Scientist: The target is an ECF-subfamily RNA polymerase sigma-70 factor from Chitinophaga. The site is a mostly helical surface, and the binder is a 123-residue nanobody.

The target sequence is: MGDAEVNTLWQAVCGADDQSAFRTLFDGFYQRLVRFAADLAGTREAAEEIVSDVFVQLWKNRRQTGGVIRLKTYLYTAVRHRSYNYVRDHQQHRWLGLDSIEEPAETGQHPSLEWKELQQQLDAAVDRLSPQCRTVFRMVREEGFKYKEVAAILDISPRTVETQLVRAVTRLRETLQAVQHPVR

The starting nanobody is: DVQLVESGGGLVQPGGSLRLSCAASGRTSNIEDMGWFRQAPGKEREFIGAINVGFGPTYYALSEKGRFTISRDNSKNTLYLQMNSLRPEDTAVYYCAARARVANGSNVVRIYWGQGTLVTVSS

Colleague: Numbering runs sequentially along each chain, with no antibody scheme. All structures and outcomes here are computed, and none has been confirmed by experiment. Each variant is compared with the template, the best design so far.

Scientist: The binder's P57, in CDR2, rests against target Y84 and V87. Is predicted binding up, down or flat after P57S?

Colleague: Far down, so proline stays. The variant has no reliable pose from which to read contacts. Serine probably gives up both the ring's nonpolar surface and its restraint on the loop.

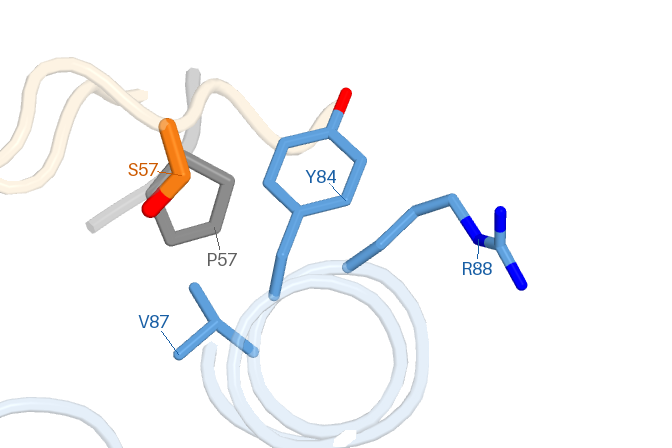
P57S is shown with target Y84, V87 and R88, with the old side chain gray, the new one orange and target residues blue. Here and below, any dashes link polar atoms that lie close in one sampled model; the discussion ignores those that don't recur across predictions.

Scientist: N104, in CDR3, lies against target R128. Say whether N104P raises predicted binding.

Colleague: It does, and this variant becomes the template. Proline touches target D127 as well as R128. Its ring may hold the loop in a shape that suits this helix end.

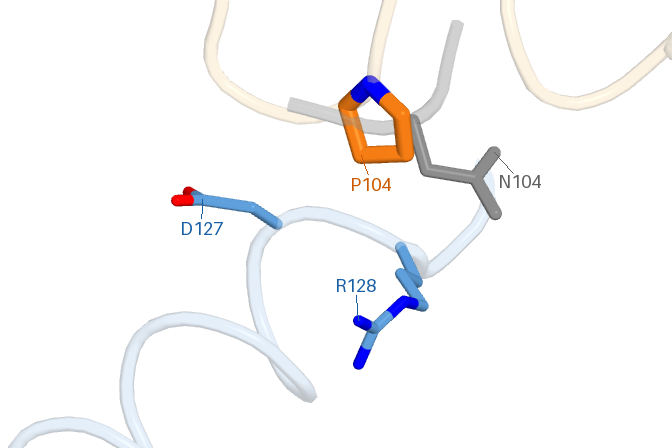
N104P is shown beside target D127 and R128.

Scientist: F55, in CDR2, nestles among target Q132, T135, V136, L154 and I156, with a backbone hydrogen bond to Y84. Might the F55D variant be expected to bind more poorly?

Colleague: Yes, far poorer binding is expected, and the template stands. No dependable pose emerges. Aspartate is likely too short to fill this largely hydrophobic pocket, and burying its charge would be costly.

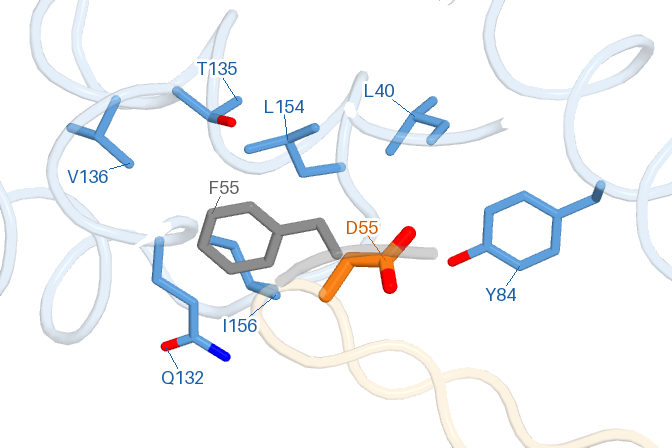
F55D is laid onto the template's pose among target L40, Y84, Q132, T135, V136, L154 and I156.

Scientist: With P104 in the template, the binder's P57 still meets target Y84 and V87. Does P57S disrupt the modelled association in this background?

Colleague: Yes, severely, so it is left out. Again the binder cannot be placed with confidence. The gain in CDR3 apparently cannot make up for losing this proline.

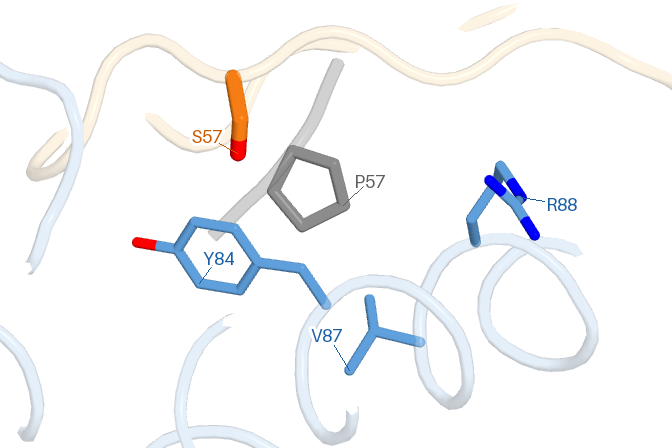
P57S is shown near target Y84, V87 and R88.

Scientist: D33, in CDR1, forms a salt bridge with target R94 and touches W95. R99, in CDR3, touches both and hydrogen-bonds to the R94 backbone, bringing two positive charges close. Could D33T with R99K weaken the interaction?

Colleague: Yes, the pair is predicted to weaken it greatly, and neither is kept. Both new residues touch target W95, and lysine bonds to the R94 and W95 backbones. Binder N52 gains a hydrogen bond to the target's D39 backbone, but target R94 loses its salt bridge and its hydrogen bond to binder Y59. Those losses may contribute, though neither change can be blamed alone.

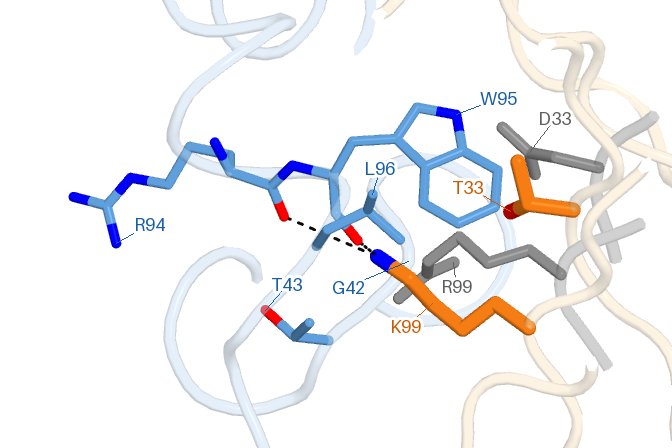
D33T and R99K are shown with target G42, T43, R94, W95 and L96.

Scientist: Take the binder's R99 by itself, with those same contacts to target R94 and W95. Up, down or flat: predicted binding after R99L?

Colleague: About flat, so the template keeps arginine. Leucine touches both residues without the hydrogen bond. Binder D33 and Y59 lose their bonds to target R94, and binder Y60 its backbone bond to target Q91. Meanwhile binder E32 forms a salt bridge with target R94, binder F47 meets target Q92, and binder N52 bonds to the target's L40 backbone. These gains may offset the losses.

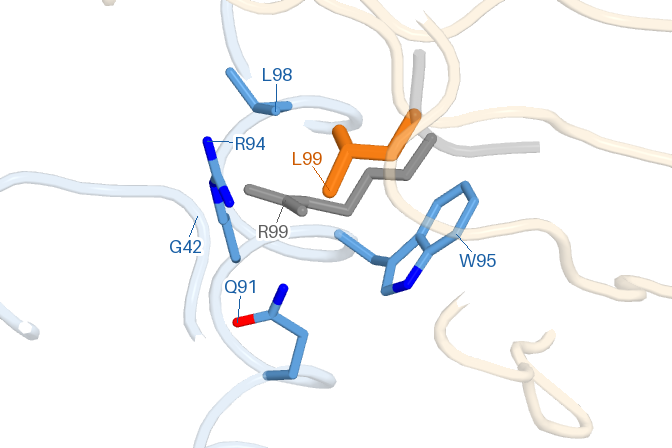
R99L is shown with target G42, Q91, R94, W95 and L98.

Scientist: Back in CDR2, P57 sits on target Y84 and V87. Say whether P57T raises computed binding.

Colleague: It doesn't; it lowers it sharply, and proline remains. No trustworthy pose results. Threonine offers a methyl group that serine lacks, yet both fare badly, suggesting that the ring's shape or rigidity matters.

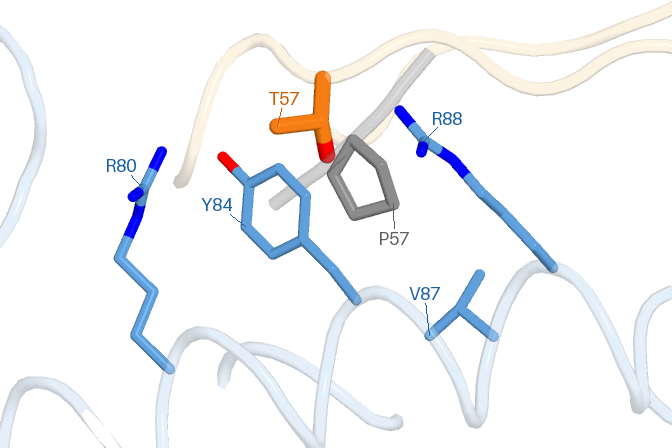
P57T is laid onto the template's pose beside target R80, Y84, V87 and R88.

Scientist: Binder F55 occupies the pocket around target V136 and L154, while binder P57 covers target Y84 and V87. Might a variant with both F55D and P57S be expected to bind more poorly?

Colleague: Yes, much poorer binding is expected, and both are set aside. The binder's position becomes uncertain. Each change is damaging alone, and nothing suggests that either rescues the other.

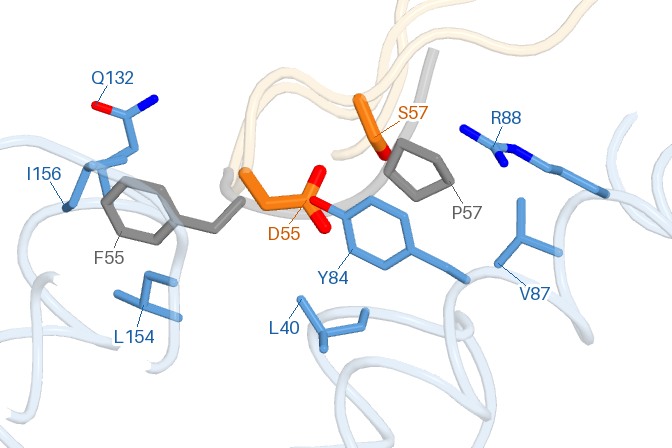
F55D and P57S are laid onto the template's pose with target L40, Y84, V87, R88, Q132, L154 and I156.

Scientist: V109, in CDR3, only grazes target L98. Does V109F disrupt the binder's association with the target?

Colleague: No, association is predicted to improve, and F109 joins P104 in the template. Phenylalanine just brushes target G42 and S100, while binder N52 gains a hydrogen bond to the target's D39 backbone. Such light contacts hardly explain the gain, which may be indirect.

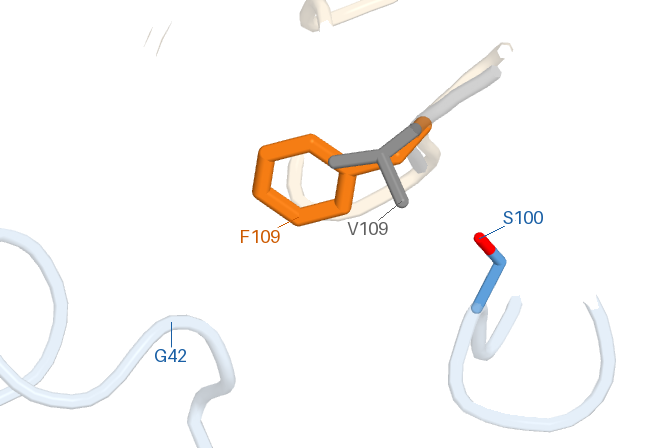
V109F is shown beside target G42 and S100.

Scientist: Its neighbor V108 makes glancing contact with target E102. Could V108N weaken the interaction?

Colleague: Unlikely; predicted binding stays similar, and valine is retained. Asparagine sits more closely against target E102, and binder F109 now meets target L98. The added contact seems to bring little net benefit.

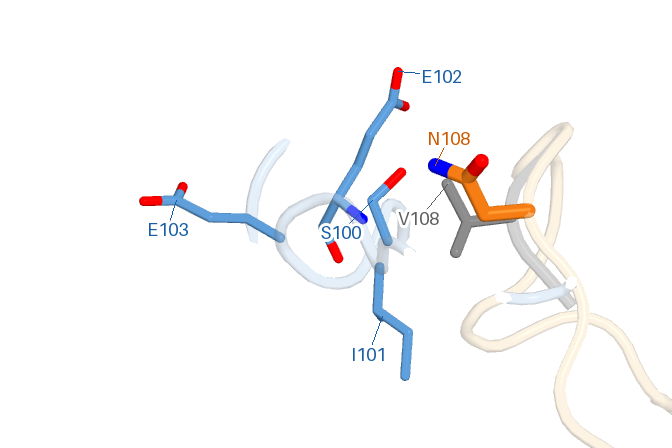
V108N is shown with target S100, I101, E102 and E103.

Scientist: G56, in CDR2, makes a backbone hydrogen bond to target Y84. Is modelled binding up, down or flat after G56D?

Colleague: Down by a lot, so glycine stays. The prediction settles on no convincing arrangement. This turn may need glycine's unusual backbone freedom, or lack room for a charged side chain.

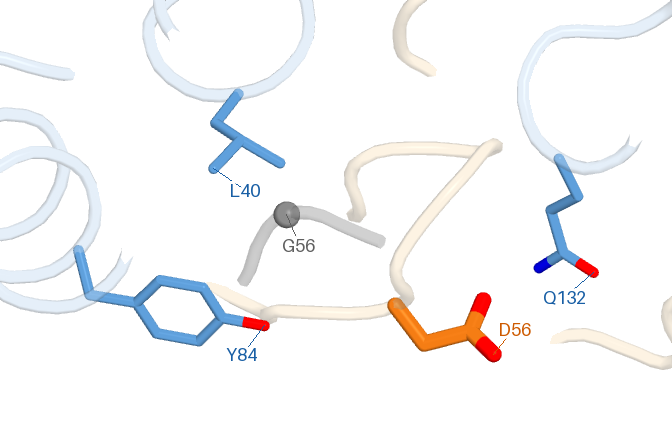
G56D is laid onto the template's pose near target L40, Y84 and Q132.

Scientist: G54, in CDR2, has a backbone hydrogen bond to target Q132, and I111, in CDR3, leans on target W95. Does G54D with I111T disrupt association?

Colleague: Yes, predicted association is badly disrupted, and the template is unchanged. There is no reliable pose to inspect. Aspartate might distort the turn, and threonine would offer the target's tryptophan less nonpolar surface, but their effects cannot be separated.

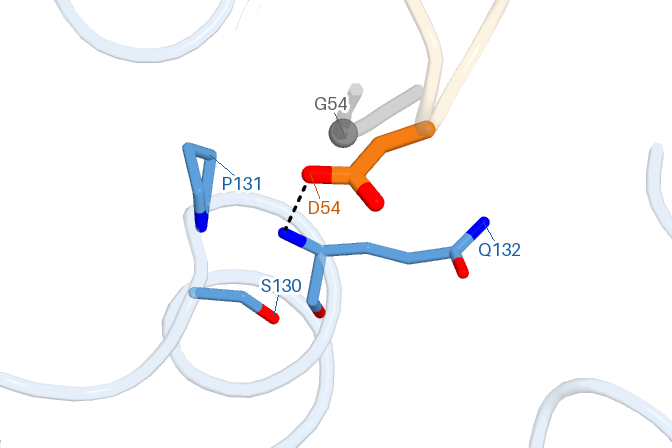
G54D is shown beside target S130, P131 and Q132.

Scientist: E32, in CDR1, forms a salt bridge with target R134 but also lies near the negatively charged target D39. Might the E32W variant be expected to bind more poorly?

Colleague: Yes, poorer binding is expected, so glutamate stays. Tryptophan contacts target A41, G42, V87 and Q91, and the binder shifts. Binder P57 and Y59 now touch target R88, and Y59 also lies against target W95. However, binder D33 loses its salt bridge to target R94, and binder N52 and F55 lose their hydrogen bonds to target D39 and Y84. The bulky ring seems to gain contact at the expense of several polar pairings.

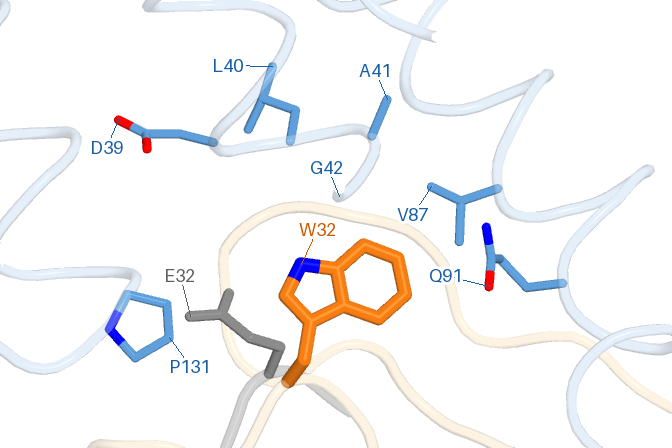
E32W is shown with target D39, L40, A41, G42, V87, Q91 and P131.

Scientist: Binder F55 sits in the pocket lined by target V136, L154 and I156, and binder I111 touches target W95. Does F55E with I111T disrupt the computed association?

Colleague: Yes, strongly, and neither is carried forward. The binder has no well-defined placement. Glutamate probably suits the pocket as poorly as aspartate does, though I111T may also contribute.

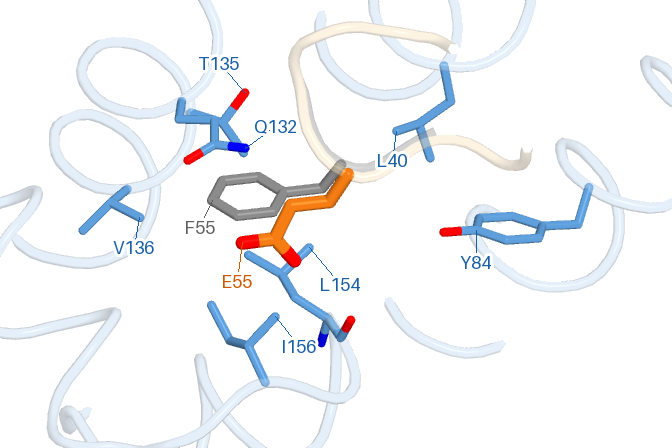
F55E is laid onto the template's pose among target L40, Y84, Q132, T135, V136, L154 and I156.

Scientist: In CDR1, S29 hydrogen-bonds to the backbone of target R128, while binder N30 has no consistent target contact. Could S29T with N30S weaken the interaction?

Colleague: Unlikely; the pair is predicted to strengthen it, and both enter the template. T29 trades the hydrogen bond for contact with target S130, binder S30 still has no steady partner, and framework N74 gains a hydrogen bond to target Q132. Threonine's methyl group may improve the fit, but the credit belongs to the pair.

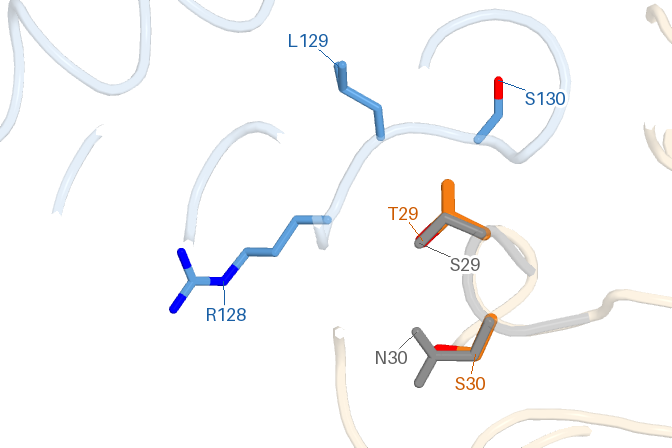
S29T and N30S are shown with target R128, L129 and S130.

Scientist: Which design is best overall?

Colleague: The one carrying S29T, N30S, N104P and V109F. It is predicted to bind far better than the start, with a confidently modelled interface.

Its sequence is: DVQLVESGGGLVQPGGSLRLSCAASGRTTSIEDMGWFRQAPGKEREFIGAINVGFGPTYYALSEKGRFTISRDNSKNTLYLQMNSLRPEDTAVYYCAARARVAPGSNVFRIYWGQGTLVTVSS

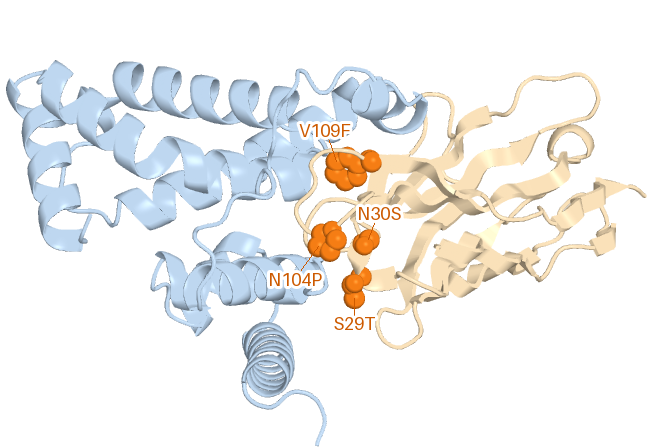
The final complex is shown with the target pale blue, the binder pale orange and side chains that differ from the start as orange spheres.

Scientist: What does this target want from a binder?

Colleague: The predictions favor an intact CDR2 turn: a large hydrophobic side chain, F55, in the pocket by target V136, L154 and I156, glycine at 56 and probably 54, and P57 against target Y84 and V87. They also keep target W95 surrounded by the binder's nonpolar F37, F47, A50, A97 and I111, and seem to favor an acidic partner, such as binder D33, for target R94.

Around that core, they favor proline at binder position 104, phenylalanine at 109, and T29 together with S30, while tolerating leucine at 99 and asparagine at 108. They disfavor acidic residues in the CDR2 turn, small polar replacements for P57, D33T combined with R99K, and a bulky tryptophan at 32.